# Side-chain swaps in an antibody Fv directed at a DUF305 protein

The target is a DUF305 domain-containing protein from Pseudomonadota, and the sequence shown may be one domain of it. The antibody's site is a mostly helical surface, rich in charged side chains, together with short stretches of loop.

Target sequence: MSLKILALAATLALSATPLFAEDAQMDMSKPMGDHSASSHAFAEANAKMHKDMMLKYSGDTDVDFVRGMIPHHQGAIDMAKIELQYGKDPEIRKLAEAVIKAQEAEIADMQAWLKAHGK

Starting Fv: VH: QVQLVQSGGGVVQPRRSLRLSCAASGFTLSDYQMHWVRQAPGKGLEWVAVITGSEELKYYADSVKGRFTVSRDNSKNTLYLQMNSLRAEDTSVYYCARKDGLETSDGDQVYVMVTWGQGTLVTVSS VL: QPVLTQPPSASGSPGQRVTISCSGSSSILSPAGINWYQQLPGTAPKLLIYSNNNRPSGVPDRFSGSKSGTSASLAISGLQSEDEAVYYCAALDKKNIFVTVFGGGTKLTVL

This is the structural model for those sequences.
Amino acid sequence: MSLKILALAATLALSATPLFAEDAQMDMSKPMGDHSASSHAFAEANAKMHKDMMLKYSGDTDVDFVRGMIPHHQGAIDMAKIELQYGKDPEIRKLAEAVIKAQEAEIADMQAWLKAHGK
Amino acid sequence: QVQLVQSGGGVVQPRRSLRLSCAASGFTLSDYQMHWVRQAPGKGLEWVAVITGSEELKYYADSVKGRFTVSRDNSKNTLYLQMNSLRAEDTSVYYCARKDGLETSDGDQVYVMVTWGQGTLVTVSS
Amino acid sequence: QPVLTQPPSASGSPGQRVTISCSGSSSILSPAGINWYQQLPGTAPKLLIYSNNNRPSGVPDRFSGSKSGTSASLAISGLQSEDEAVYYCAALDKKNIFVTVFGGGTKLTVL
Repeated sequence: MSLKILALAATLALSATPLFAEDAQMDMSKPMGDHSASSHAFAEANAKMHKDMMLKYSGDTDVDFVRGMIPHHQGAIDMAKIELQYGKDPEIRKLAEAVIKAQEAEIADMQAWLKAHGK
Repeated sequence: QVQLVQSGGGVVQPRRSLRLSCAASGFTLSDYQMHWVRQAPGKGLEWVAVITGSEELKYYADSVKGRFTVSRDNSKNTLYLQMNSLRAEDTSVYYCARKDGLETSDGDQVYVMVTWGQGTLVTVSS
Repeated sequence: QPVLTQPPSASGSPGQRVTISCSGSSSILSPAGINWYQQLPGTAPKLLIYSNNNRPSGVPDRFSGSKSGTSASLAISGLQSEDEAVYYCAALDKKNIFVTVFGGGTKLTVL
């Protein structure tokens, strides 16, 4: 993931104090309260990733890294798919596709490594 | 005007191959997520495959995985479905479809299959 | 694998209101909700309703959708002979939201 996305997210978080959050997210036209489909999807993806990352560590650093990074990457892939279902911005949508492509390849490599080492 | 025009169907024997085409006009294929959906005679719709826009990520239904390949040729603005090792149960009308972003009443956006091709019949029989 | 269940058939007379149900499990239904497609004989599916209750431009307001829990309904009021078609519900596969799951379809007969 490029630094410009992390910087954008961090800038939005730092500058998302009252003015930003008050204006767009407080729209009086919210007919069903806190029912955003994308927000529920992100929450579910995050919860699944955290559950799957709760590993019993073996003490082998390489194995523990690989076993933890597979569900971490899957969480990132799940969030990127959510961006492609709901997101509007062409630049962020292209970033999401790139995230999926790279991290699916890395998961495949890590799974092959585990198999080759009997883990 | 946005349009998907399909071709390439026909009658073919089991274990043979066939390539379907879906020619796009009025938009650039590589900007959109494109899907294949099929329908056996007298049966319901079954999702088959997707190819995404910028990175050409591809996913397949379990029933066709390893036998079918989705692809596109950007210079011809045409989507393809290569169907290998065909079986009788692959007999279907095959549709291509484009996912579009649609605005919801809440002001959000969702992507949904909106534009469909006319369908192409593939018959696999001895 | 993922299943959306619809009644295989429904019927009504001109001018009546009919509803078509669609049910699935929480393991199928992403928070995105349910889409509905109309398929007239010999034609490609046409989107009628998306995200439970939204109508695309050009779809008459006598078509409406709703969702309660894991069940959804398509309602057609003022039934007309040209509404005779097969109606499919669709949802995103929760395990991979690139994948669309279709219900088995409901054949609507206008008597």

All structures and binding effects described here are inferred by computation, not observed in experiments. Residues are numbered sequentially along each chain, not by an antibody scheme.

In the starting model, heavy-chain CDR-H2 lies against the target helix bearing E97, K101 and E104, while CDR-H3 follows target Q85 through K88. Light-chain CDR-L3 covers the area around target K81, and CDR-L1 meets the helix bearing H40 and E44. Each step is made on, and compared with, the best design so far, called the parent sequence.

## Step 1: heavy-chain G53R + Q109M

Heavy-chain G53, in CDR-H2, hydrogen-bonds through its backbone to target E97. Heavy-chain Q109, in CDR-H3, bonds to the backbone of target G87 and rests against K88. Swapping them for arginine and methionine is predicted to be very harmful, and the parent sequence stays.

The variant cannot be placed reliably on the target. Arginine may crowd the loop where glycine fits, but neither swap is tested alone.

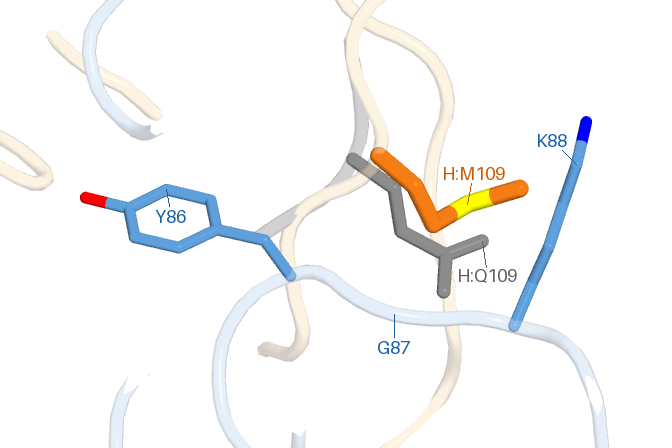
Heavy-chain Q109M, with the old side chain in gray, the new one in orange and target Y86, G87 and K88 in blue. Each close-up shows one of several predicted models, with close polar atoms joined by dashes; the text counts only contacts that most of the models share.

## Step 2: heavy-chain E55Y + Y59H

In CDR-H2, heavy-chain E55 lies against target E97, A98 and K101, with a backbone hydrogen bond to E97 and a salt bridge to K101. Heavy-chain Y59 touches and hydrogen-bonds to target E104. The pair is predicted to be harmless but brings no advantage, so it is not kept.

Y55 retains the backbone bond and the packing and also reaches target K94, while H59 still bonds to target E104. The salt bridge disappears, as do hydrogen bonds from heavy-chain G53, S54 and Q109. Broader packing by the tyrosine ring may offset these losses.

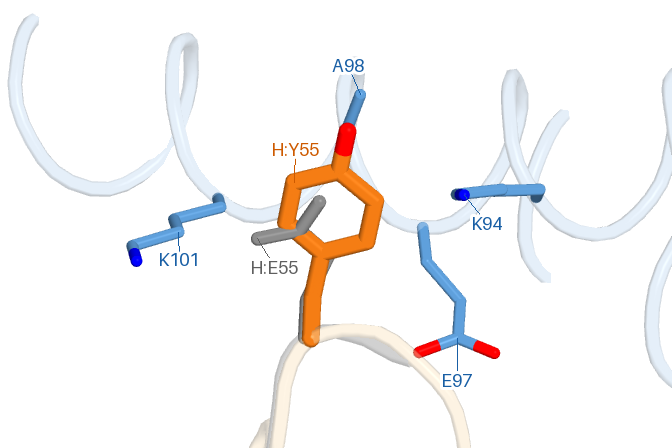
Heavy-chain E55Y beside target K94, E97, A98 and K101.

## Step 3: heavy-chain L57Q + Y59T

Heavy-chain L57, also in CDR-H2, sits against target E97, I100 and K101, near the bond between heavy-chain Y59 and target E104. The variant scores below the parent sequence and is dropped.

Q57 touches only target I100 and K101, and T59 makes no lasting contact. Heavy-chain T52 and G53 also lose their bonds to target E97. Threonine is probably too short to reach E104, and glutamine may suit the nonpolar patch less well than leucine.

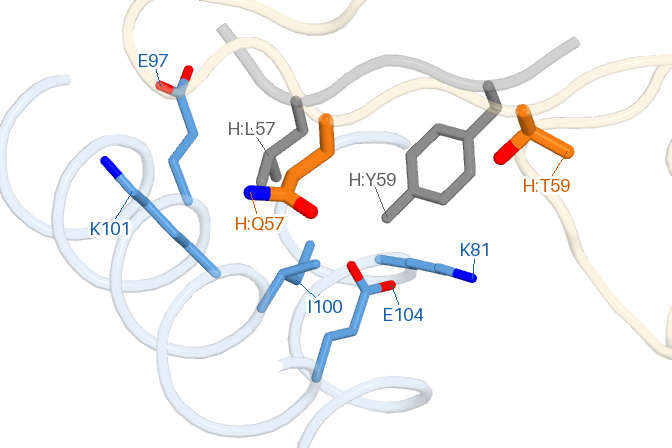
Heavy-chain L57Q + Y59T with target E97, I100, K101 and E104.

## Step 4: light-chain L92H

Light-chain L92, in CDR-L3, leans on target Q85. Histidine here is predicted to diminish binding, so leucine stays.

H92 only grazes Q85. Contacts shift elsewhere: heavy-chain Y111 gains bonds to target G87 and R93, for example, while heavy-chain L57 leaves target E97 and light-chain P31 leaves target H40. A flat, polar ring may fill this space less well than leucine.

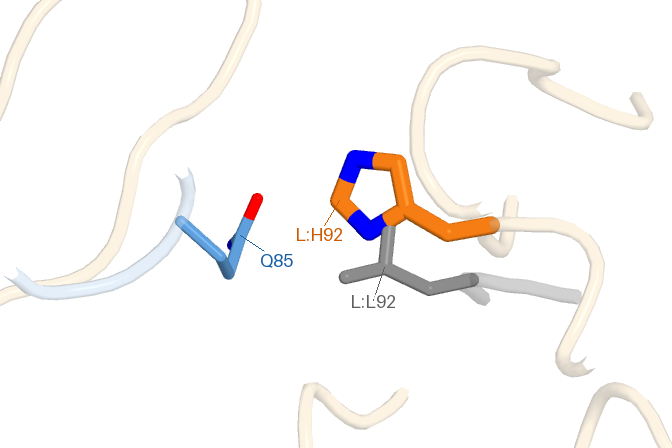
Light-chain L92H next to target Q85.

## Step 5: heavy-chain T52S + G107A

Heavy-chain T52, in CDR-H2, hydrogen-bonds to target E97, and heavy-chain G107, in CDR-H3, just brushes target K88. The result is a large predicted loss, and both swaps are discarded.

No dependable complex emerges, so contacts cannot explain the result. Removing one methyl group and adding another might alter the shape of either loop.

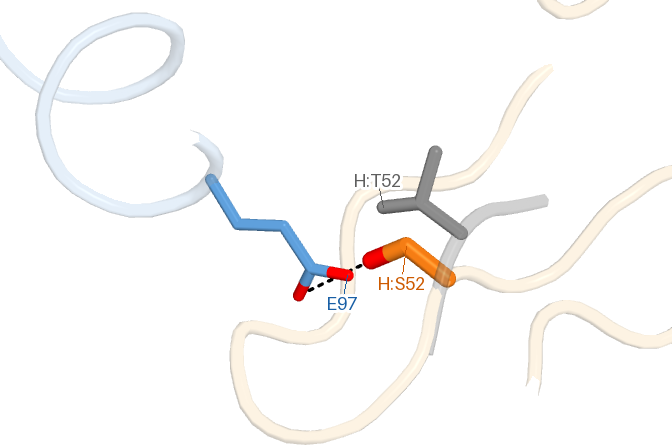
Heavy-chain T52S next to target E97.

## Step 6: heavy-chain Y111S + light-chain F98Y

Heavy-chain Y111, in CDR-H3, makes backbone hydrogen bonds with target Q85 and lies against Q85 and R93. Light-chain F98, in CDR-L3, nestles against target K81, L84 and I100. The variant scores far below the parent sequence, which is retained.

Its position on the target is uncertain. Serine removes a large packing surface, and tyrosine brings a hydroxyl toward a largely nonpolar patch; either could be responsible.

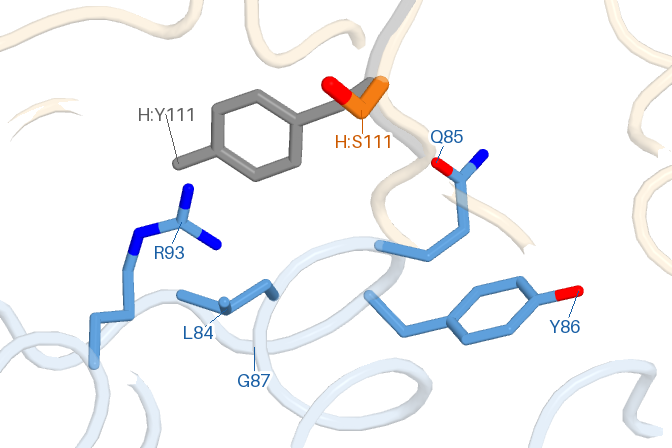
Heavy-chain Y111S, laid onto the earlier design's pose, with target L84, Q85, Y86, G87 and R93.

## Step 7: heavy-chain E55M

Heavy-chain E55, the salt-bridge partner of target K101, becomes an uncharged methionine. This single swap is predicted to diminish binding sharply and is not kept.

The model offers no trustworthy arrangement of the complex. Loss of charge is unlikely to be the whole reason, since tyrosine is tolerated in step 2, albeit alongside another swap. Methionine may supply neither the ion pair nor a ring's compensating surface.

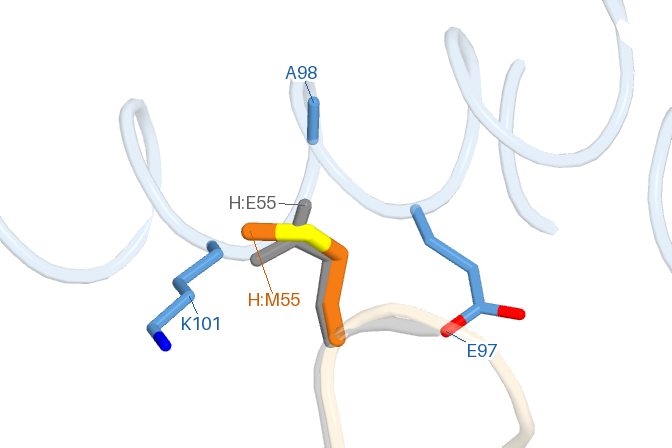
Heavy-chain E55M with target E97, A98 and K101.

## Step 8: heavy-chain D108G + light-chain F98P

Heavy-chain D108, in CDR-H3, has only marginal contact with target S36, whereas light-chain F98 spans target K81, L84 and I100. The pair is predicted to be harmful and is set aside.

G108 skims target K88, and P98 reaches only target K81. Light-chain N96 loses its bond to K81, although heavy-chain Y111 gains contacts with target Y86 and G87. Uncovering the nonpolar patch is a plausible cost, but a more flexible CDR-H3 could contribute.

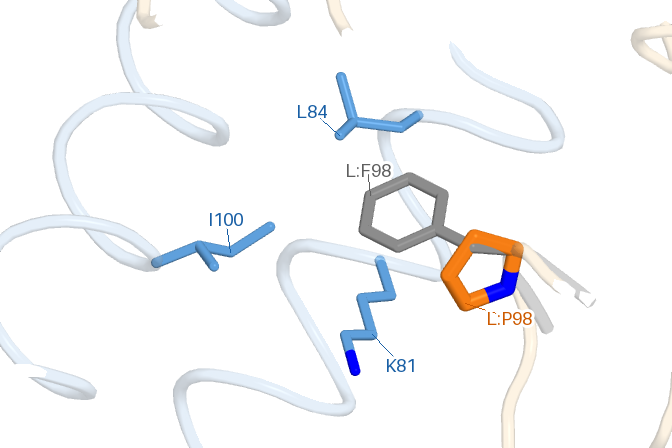
Light-chain F98P with target K81, L84 and I100.

## Step 9: heavy-chain Y111W

Heavy-chain Y111, which holds target Q85 through its backbone and rests on Q85 and R93, becomes tryptophan. The swap is predicted to boost binding and enters the parent sequence.

W111 keeps those contacts, extends onto target Y86 and hydrogen-bonds to the backbone of G87, while heavy-chain Q109 gives up its own bond there. The indole probably suits this helix end because it combines a wider surface with an NH that can donate to an exposed carbonyl.

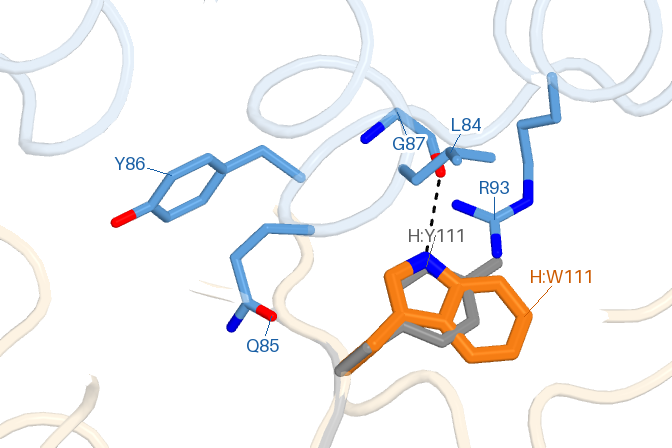
Heavy-chain Y111W among target L84, Q85, Y86, G87 and R93.

## Step 10: heavy-chain E55L + light-chain P31L

Heavy-chain E55 pairs with target K101, and light-chain P31, in CDR-L1, now sits against target H40 and E44. Leucine at both positions gives a predicted loss, leaving the parent sequence unchanged.

L55 holds target E97 and A98 but misses K101. L31 touches target A41 and makes a backbone hydrogen bond to Y86. The salt bridge from light-chain K94 to target E44 disappears, as does the bond from heavy-chain G53 to target E97. The missing ion pairs may outweigh the new contacts.

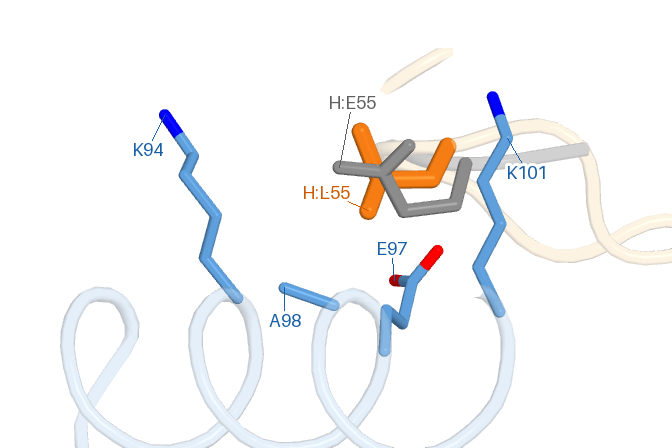
Heavy-chain E55L beside target K94, E97, A98 and K101.

## Step 11: heavy-chain D108H + Q109Y

In CDR-H3, heavy-chain D108 hardly reaches target S36, and heavy-chain Q109 lies against target K88. The swaps are predicted to be helpful together, and both are carried forward.

H108 now settles against S36, and Y109 keeps the contact with K88. Rings may cover these target loops better, with tyrosine offering a flat face to the lysine's long side chain. The share due to each swap is unknown.

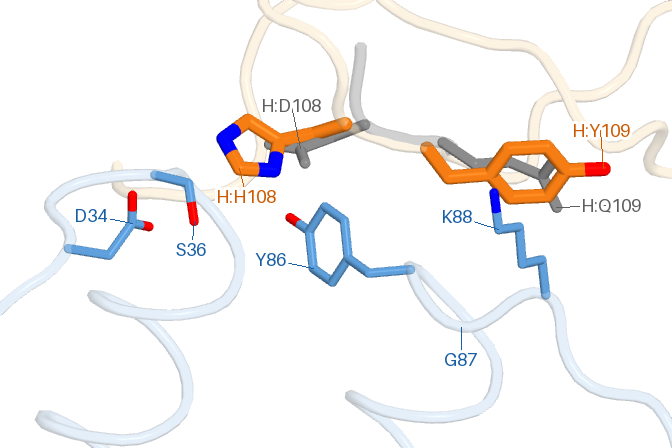
Heavy-chain D108H + Q109Y with target D34, S36, Y86, G87 and K88.

## Step 12: heavy-chain E56G + light-chain N96D

Heavy-chain E56, in CDR-H2, sits at the fringe of target E97, and light-chain N96, in CDR-L3, hydrogen-bonds to target K81. The variant scores above the parent sequence and replaces it.

D96 turns the hydrogen bond into a salt bridge, while G56 remains marginal. Heavy-chain S54 loses a bond to target E97, and light-chain F98 slips off target I100. The new ion pair is a likely benefit, though removing a negative charge near E97 may also help.

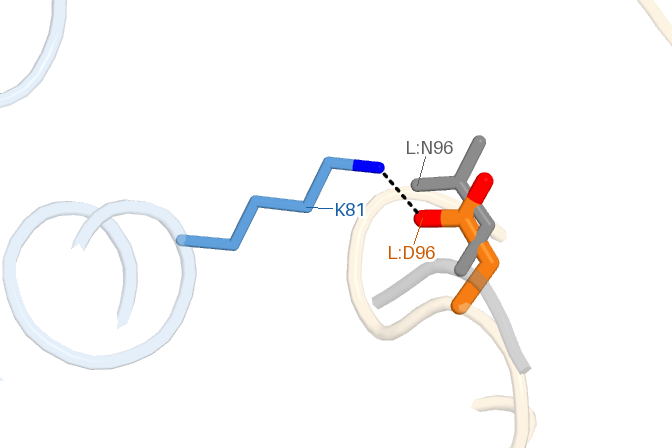
Light-chain N96D next to target K81.

## Step 13: light-chain F98G

Light-chain F98, now resting on target K81 and L84, becomes glycine. The swap is predicted to be harmful, and phenylalanine remains.

G98 has no persistent contact, and neighboring light-chain I97 loses target I82. This isolated swap suggests that the ring both covers the helix and supports the adjacent part of CDR-L3.

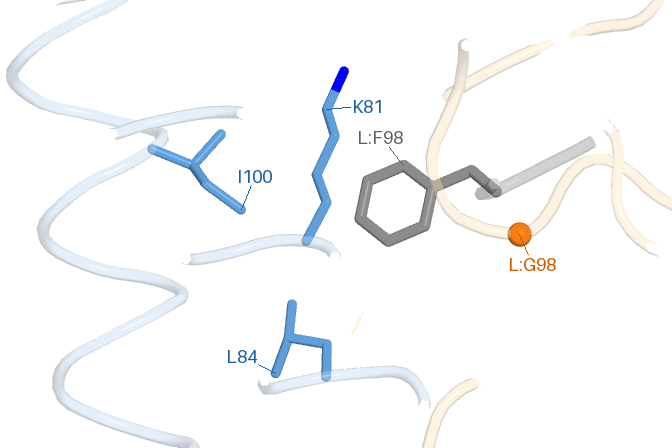
Light-chain F98G with target K81, L84 and I100.

## Step 14: heavy-chain E55N + light-chain K94Y

Heavy-chain E55 forms a salt bridge with target K101, and light-chain K94, in CDR-L3, forms one with target E44. Replacing both is predicted to diminish binding, and neither swap is kept.

N55 contacts only target E97, and Y94 finds no stable partner, although heavy-chain W111 regains target Y86. Losing complementary charges probably explains the result, but the two effects cannot be separated.

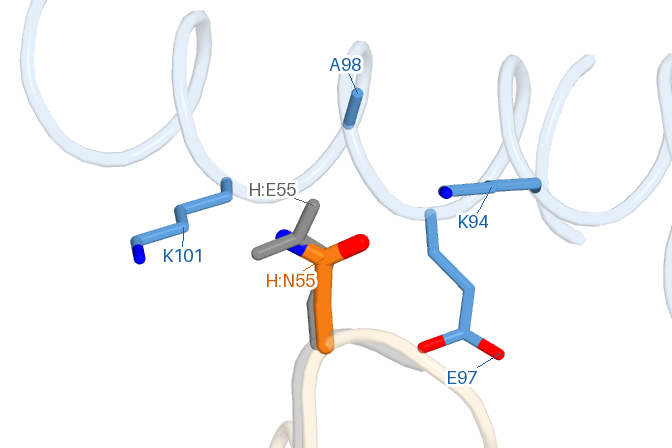
Heavy-chain E55N beside target K94, E97, A98 and K101.

## Final design: heavy-chain E56G + D108H + Q109Y + Y111W + light-chain N96D

The best design combines steps 9, 11 and 12. It is predicted to be far better than the starting Fv, and its interface is modelled with confidence.

Final Fv: VH: QVQLVQSGGGVVQPRRSLRLSCAASGFTLSDYQMHWVRQAPGKGLEWVAVITGSEGLKYYADSVKGRFTVSRDNSKNTLYLQMNSLRAEDTSVYYCARKDGLETSDGHYVWVMVTWGQGTLVTVSS VL: QPVLTQPPSASGSPGQRVTISCSGSSSILSPAGINWYQQLPGTAPKLLIYSNNNRPSGVPDRFSGSKSGTSASLAISGLQSEDEAVYYCAALDKKDIFVTVFGGGTKLTVL

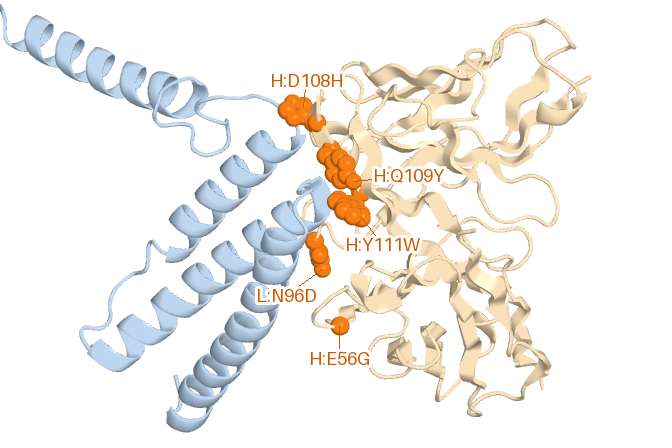
The final complex, with the target in pale blue, the binder in pale orange and side chains that differ from the start as orange spheres.

## What the target wants from a binder

The predictions favor aromatic side chains around target K81 through K88: tryptophan at heavy-chain 111, phenylalanine at light-chain 98 and, tested only together, histidine and tyrosine at heavy-chain 108 and 109, the histidine reaching target S36. Leucine is preferred to histidine at light-chain 92, beside target Q85.

They also favor matched charges, with heavy-chain E55 facing target K101, light-chain K94 facing target E44 and light-chain D96 facing target K81. In CDR-H2, the favored design keeps heavy-chain T52 and the backbone of residues 53 to 55 bonded to target E97, a leucine at 57 against target I100, and a side chain at 59 long enough to bond with target E104.

The clearest swaps to avoid are methionine at heavy-chain 55, histidine at light-chain 92 and glycine at light-chain 98. Paired swaps also argue, less directly, against altering heavy-chain T52 or G53, shrinking heavy-chain 59 or 111, or giving up a salt bridge without compensating contact.